# Reading a nanobody's interface with a GxxExxY protein

The target was a GxxExxY protein from the Parcubacteria group: MTIYTKKGEQILYEKESYVLRGLFMKIYNEIGPGIKESVYVKALIQEFKENNILFENEKNIKIIRKGEVIGKFRVDFLVYNKIIIEIKALEFLPAVSQRQLQTYLSGSVYRLGFLVNFGGNKLEIIRKINDKAKRLALL

The starting nanobody, numbered sequentially along its chain, was: QVQLVESGGGLVQPGGRLRLSCAASGFTGSIDLMQWYRQSPGTERELVAAINMKRGTTDYGDSVKGRFTISRDNAKTTVYLEMNSLKPEDTATYYCSAFAGFNQYWGRGTQVTVSS

Backbone model:
């Protein structure tokens, strides 16, 4: 799903997203499905280092409501200090995984997340947007 | 034993500068990537700067671009963070981190306080 700014000029983090999608596809093409999640995570670490992508692995994100921290969740990556990435290696990606990413984003300061499943017979990349976080990030 | 030791923190006035050092020891393999993080009480840890140890390429968080410079001394496995034009919002504990392969290692941190 594509989201434009209020000015209608560009897709949120389009350049970063293009790079990341390319890396996801490269890994899927080279490794394929059927291997445990940690292998895909390590492959991404290799690619982030090689491509000089600023990243944090296993990042704890606070859930904020009414100015208070009410919980936290851990994501596989935070890249460019602004894009959340969750990795799965499931034969079929359950719908609850998508809702979970959306929930995490909605409670955070981050505007964009990817849920990437490497375990199916084709690569699945789910993009989620949190427009509320736009205002929080500007503070 | 693998160890990362930060030093160079302290109290400085706004507009001032500091140089942090992170000395790595006990690593048997190559360190691929070194990073600086910072964290203030009650906030999330923030990635500040990174340097690819093979290529020497660097990248920075938006909040510090143009003010902070990461660099390294290859012979001693030491990285530096030159911090210029310091602001009160830069007050934090600064942590060094290193990747050697897929393992990430952390230092214990050094305090930087920017106050009038």

All structures and binding effects described here were inferred by computation, not measured.

## CDR2 and CDR1 near the target's Lys49

The first mutant had leucine in place of the binder's Asn52, in CDR2. Judged against the starting design, its predicted hold on the target was far looser. Asparagine had hydrogen-bonded to the backbone of target Lys49, which leucine cannot do, and the new side chain lay against Leu54 and the target's own Asn52 instead. Binder Thr43 and Arg55 also lost hydrogen bonds, so the added packing apparently could not repay the polar losses.

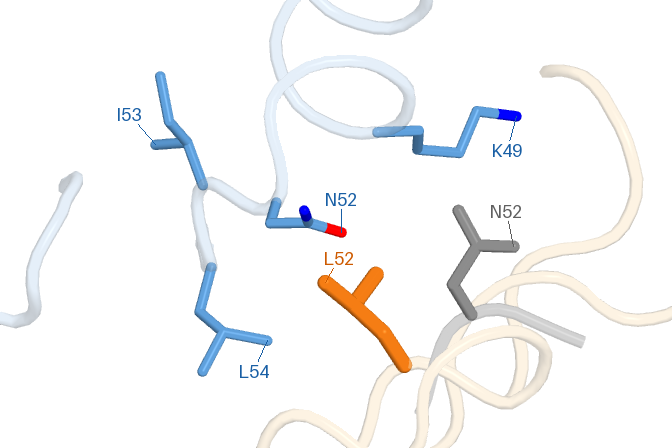
Leucine (orange) in place of binder Asn52 (gray), with target Lys49, Asn52, Ile53 and Leu54 in blue. Only one of the repeated predictions is pictured each time, with dashes for its possible hydrogen bonds; the text goes by what most predictions agree on, which may be fewer bonds.

With tyrosine in place of Leu33, in CDR1, binding was predicted to be better. Tyrosine kept leucine's contacts with target Lys49 and Phe55 and added a hydrogen bond to the backbone of Ile53. Elsewhere, binder Phe99 reached Lys49, while Arg55 lost its bond to the backbone of target Glu50. A ring with a polar tip seemed to suit this mix of nonpolar surface and exposed backbone. This mutant became the incumbent, the best design so far and the base for further replacements.

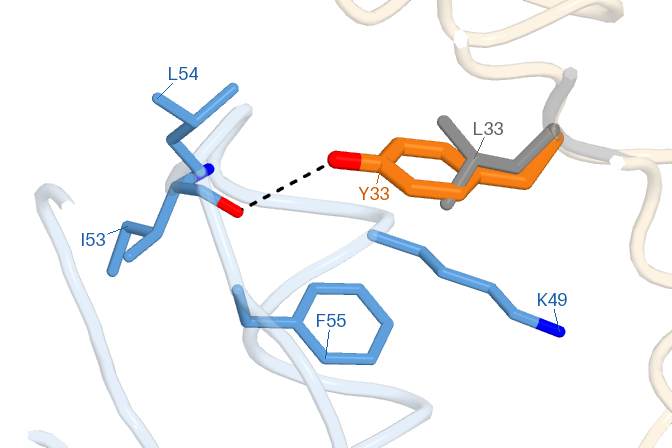
Tyrosine in place of Leu33, with target Lys49, Ile53, Leu54 and Phe55.

## CDR3 along the target helix

When leucine was modeled in place of Phe102, the complex was destabilized. Phenylalanine had covered target Lys42, Ile45 and Gln46, whereas leucine reached only the first two. Binder Phe99 picked up a contact with Ile45, but that probably did not make up for the missing ring.

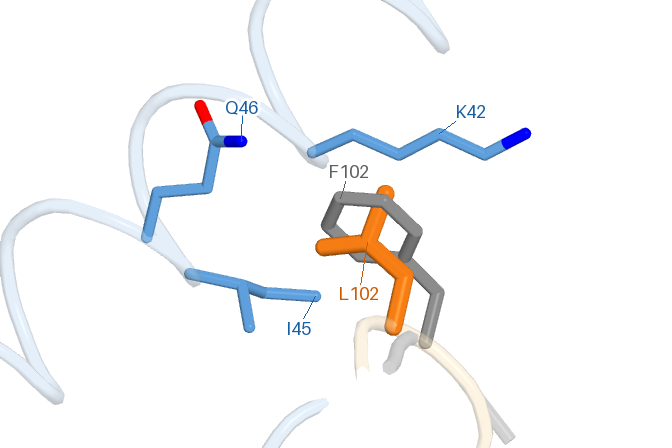
Leucine in place of Phe102, with target Lys42, Ile45 and Gln46.

Tyrosine in place of Phe102 gave a far looser predicted hold than the incumbent's. The mutant could not be placed reliably on the target, so no contacts explained the drop. The extra hydroxyl may have lacked room or a partner against the helix, and Phe102 stayed.

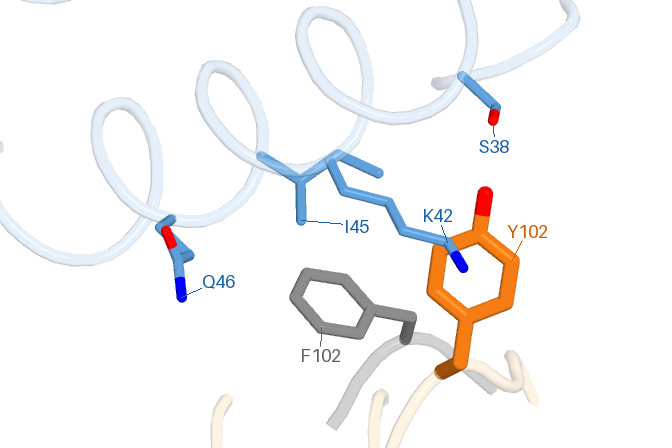
Tyrosine in place of Phe102, laid onto the incumbent's pose, with target Ser38, Lys42, Ile45 and Gln46.

## Side chains over the target's Phe55

With phenylalanine in place of Tyr33, binding was expected to be poorer. The ring still met target Lys49 and Phe55, and now Asn52, but the hydrogen bond to Ile53 was gone. New salt bridges from binder Glu44 and Arg45 to target Lys59 and Glu56, respectively, did not rescue it. Because the two residues differ only by a hydroxyl, the comparison suggested that this group mattered.

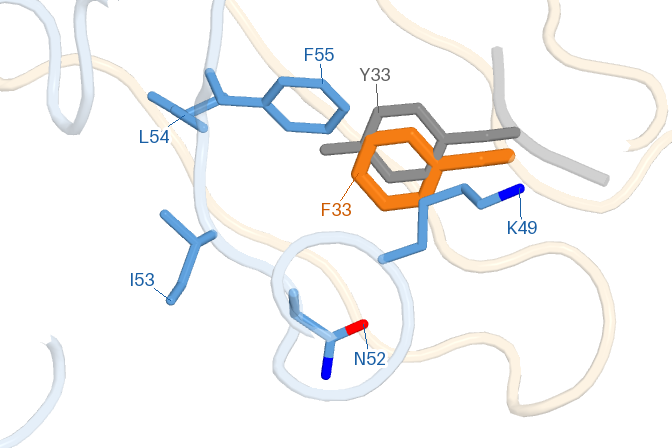
Phenylalanine in place of Tyr33, with target Lys49, Asn52, Ile53, Leu54 and Phe55.

Modeling tryptophan in place of Phe99, in CDR3, stabilized the complex. Phenylalanine had rested on target Lys49 and Phe55, and the larger indole kept both while extending to Ile45 and Asn57. It probably helped by covering more of the surface between helix and strand. The incumbent now carried Tyr33 and Trp99.

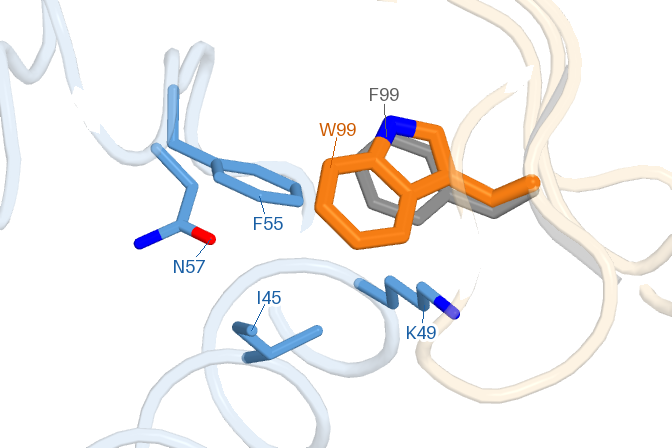
Tryptophan in place of Phe99, with target Ile45, Lys49, Phe55 and Asn57.

## The loops around the target's Lys49 and Asn52

Aspartate in place of Gly101, in CDR3, left the predicted hold neither firmer nor looser. Both residues hydrogen-bonded to target Lys49 through their own backbone. The added carboxylate formed no salt bridge with that lysine, and glycine was kept.

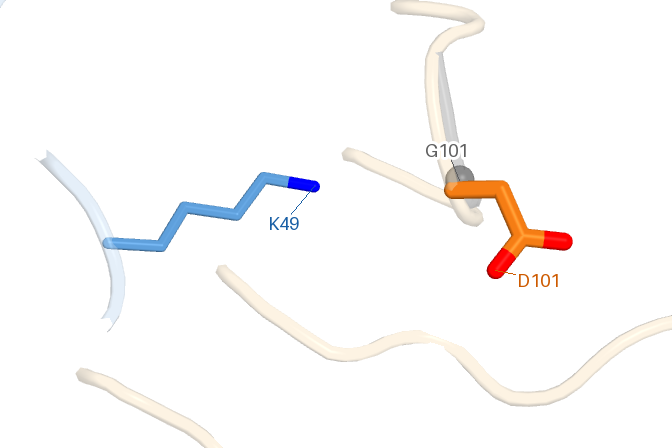
Aspartate in place of Gly101, with target Lys49.

With proline in place of Asp32, in CDR1, the prediction was for poorer binding. Aspartate had both lain against target Lys49 and formed a salt bridge with it, while proline only grazed it. Losing the charge pair was the simplest explanation, although proline may also have constrained the loop.

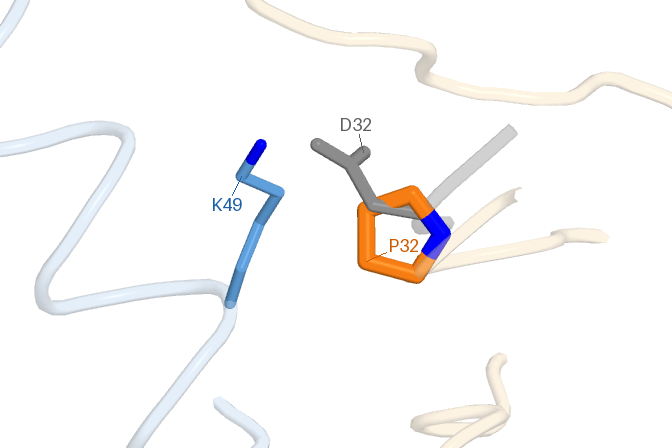
Proline in place of Asp32, with target Lys49.

When alanine was modeled in place of Tyr33, the complex was greatly destabilized. In this incumbent the tyrosine sat on target Lys49 and Phe55, though its bond to Ile53 was not evident. Alanine made no lasting contact, and binder Gln35, Leu47 and Thr57 lost contacts with target Phe55, Glu56 and Asn52, respectively. The large side chain seemed to help seat its neighbors too.

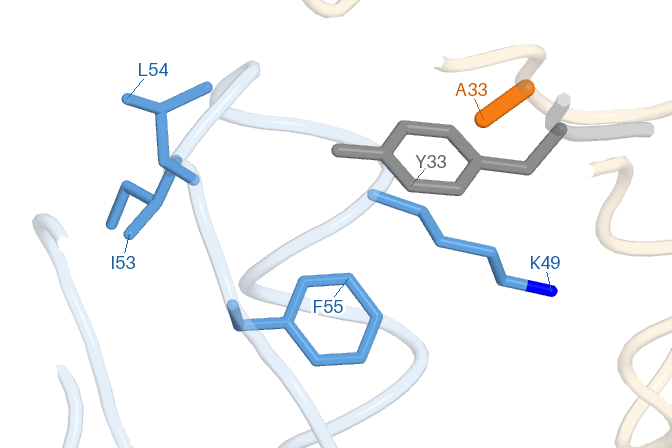
Alanine in place of Tyr33, with target Lys49, Ile53, Leu54 and Phe55.

Valine in place of Tyr33 made the computed hold far looser than the incumbent's. Valine touched target Lys49 but not Phe55. Binder Trp99 also lost Lys49, although Arg55 regained its bond to the backbone of target Glu50. Being hydrophobic was apparently not enough without the length to span both partners.

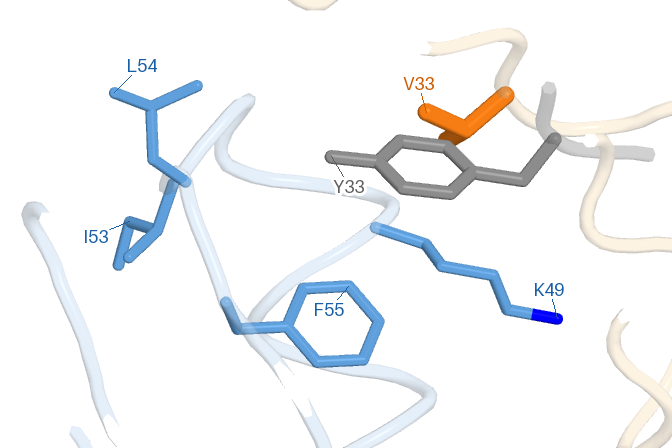
Valine in place of Tyr33, with target Lys49, Ile53, Leu54 and Phe55.

With serine in place of Thr57, in CDR2, binding was expected to be comparable. Serine stayed against target Asn52 but lacked threonine's hydrogen bond to it. Neither that bond nor the methyl group seemed to count for much, and the incumbent stood.

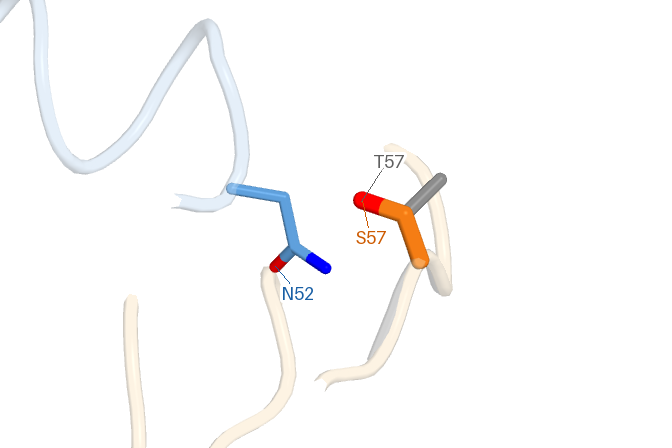
Serine in place of Thr57, with target Asn52.

Aspartate in place of Tyr33 greatly destabilized the modeled complex. No trustworthy arrangement of the two proteins emerged, so its contacts were unknown. A short, charged side chain was plausibly a poor substitute for a ring lying on target Phe55, even with Lys49 nearby.

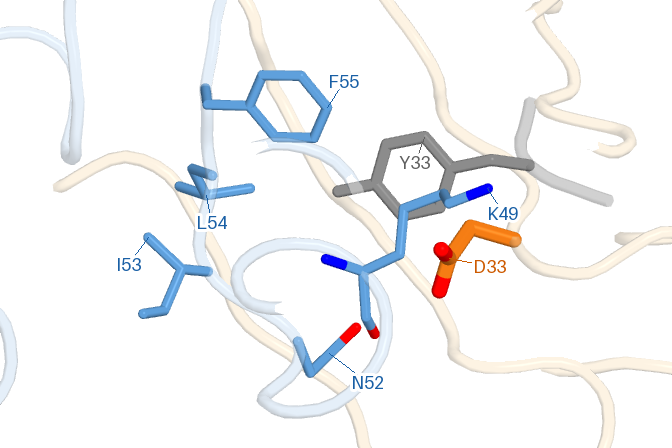
Aspartate in place of Tyr33, with target Lys49, Asn52, Ile53, Leu54 and Phe55.

Judged against the incumbent, the mutant with lysine in place of Asp32 had a far looser predicted hold. The salt bridge to target Lys49 vanished and the new lysine found no stable partner, though binder Tyr33 gained a contact with target Asn52. Repulsion between like charges could explain why this cost more than proline had.

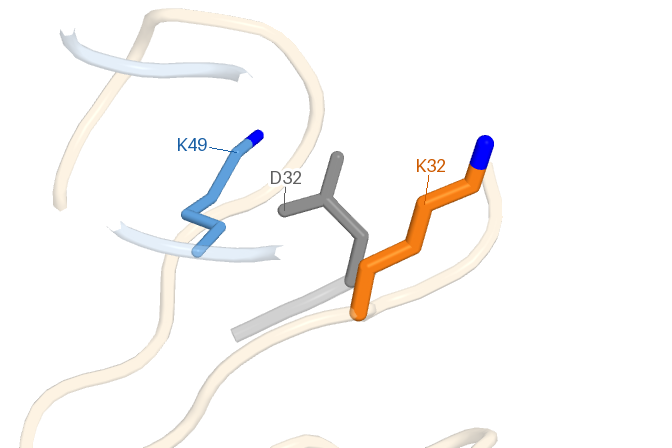
Lysine in place of Asp32, with target Lys49.

## CDR2 beside the target's Asn52 and Leu54

With serine in place of Asp59, binding was predicted to be better. Both residues lay against target Leu54, so the contacts did not explain the gain. One possibility was that a small neutral group paid less than a carboxylate for shedding water beside a leucine. Ser59 joined Tyr33 and Trp99 in the incumbent.

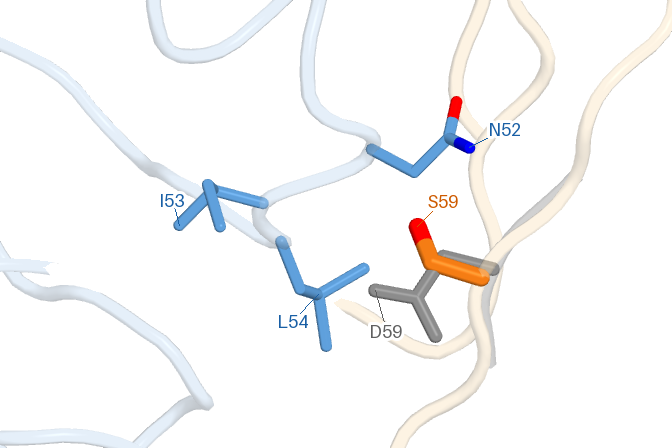
Serine in place of Asp59, with target Asn52, Ile53 and Leu54.

When histidine was modeled in place of Thr58, the complex was essentially unaffected. Each residue merely brushed target Asn52, suggesting that this side chain had little part in the interface. The replacement was not kept.

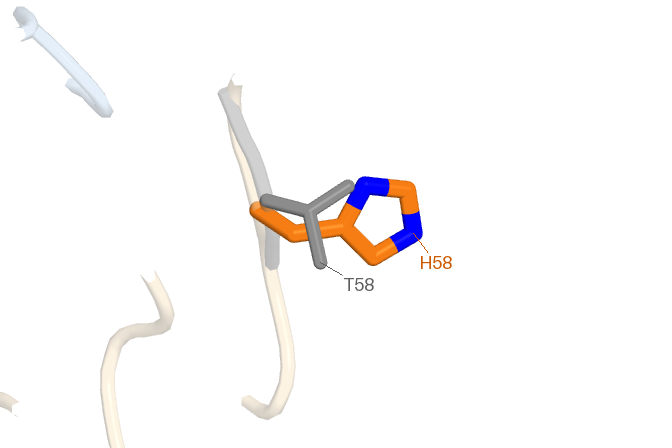
Histidine in place of Thr58, with no target residue near enough to be drawn.

Valine in place of Thr58 gave a predicted hold much like the incumbent's. The glancing contact with target Asn52 became a hydrogen bond from the binder's backbone. That bond brought no evident benefit, and threonine remained.

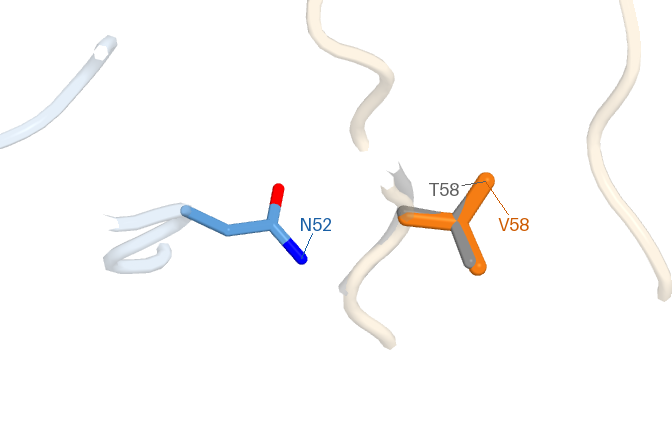
Valine in place of Thr58, with target Asn52.

## The CDR3 backbone at the target's Lys49

With arginine in place of Gly101, computed binding was comparable, and the incumbent was unchanged. The backbone hydrogen bond to target Lys49 persisted, as it had with aspartate. Tolerance of both charges suggested that this position worked through its main chain.

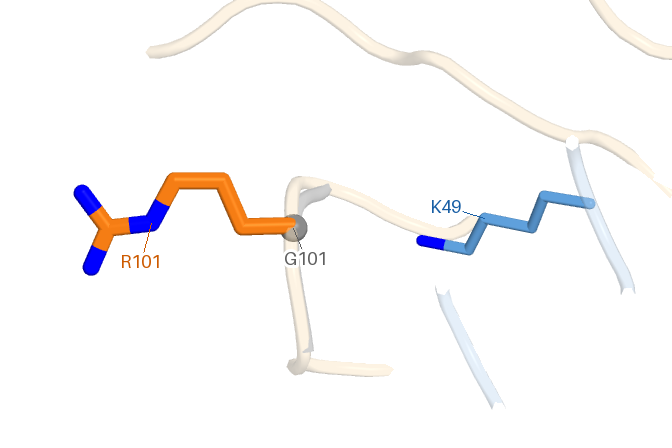
Arginine in place of Gly101, with target Lys49.

## The whole interface

The best design had tyrosine in place of Leu33, serine in place of Asp59 and tryptophan in place of Phe99. It was predicted to bind far better than the starting nanobody, and its interface was modeled with confidence.

Its sequence was: QVQLVESGGGLVQPGGRLRLSCAASGFTGSIDYMQWYRQSPGTERELVAAINMKRGTTSYGDSVKGRFTISRDNAKTTVYLEMNSLKPEDTATYYCSAWAGFNQYWGRGTQVTVSS

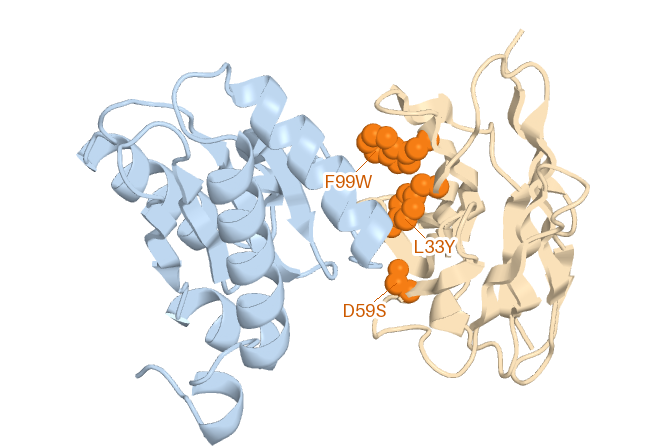
The final complex, with the target pale blue, the binder pale orange and the side chains that differ from the start as orange spheres.

Several contacts in this complex were never tested by replacement. Binder Gln35 bonded to the backbone of target Phe55, Leu47 covered target Leu54 through Glu56, and Arg55 and Asp62 formed salt bridges with target Glu50 and Lys82, respectively.

Among the positions tested, the predictions favored large aromatic side chains over the target's Lys49 and Phe55: tyrosine at binder position 33, whose hydroxyl could reach the backbone of Ile53, and tryptophan at 99. They also favored polar partners for Lys49, with aspartate at 32 for its charge and asparagine at 52 for its backbone. Phenylalanine at 102 suited the target helix, and serine at 59 was preferred to aspartate beside target Leu54. Binder positions 57, 58 and 101 tolerated the replacements tried.

The predictions disfavored leucine at 52, leucine or tyrosine at 102, and proline or especially a positive charge at 32. At 33, they argued against dropping the hydroxyl, and still more against trading the ring for a short side chain, whether nonpolar or charged.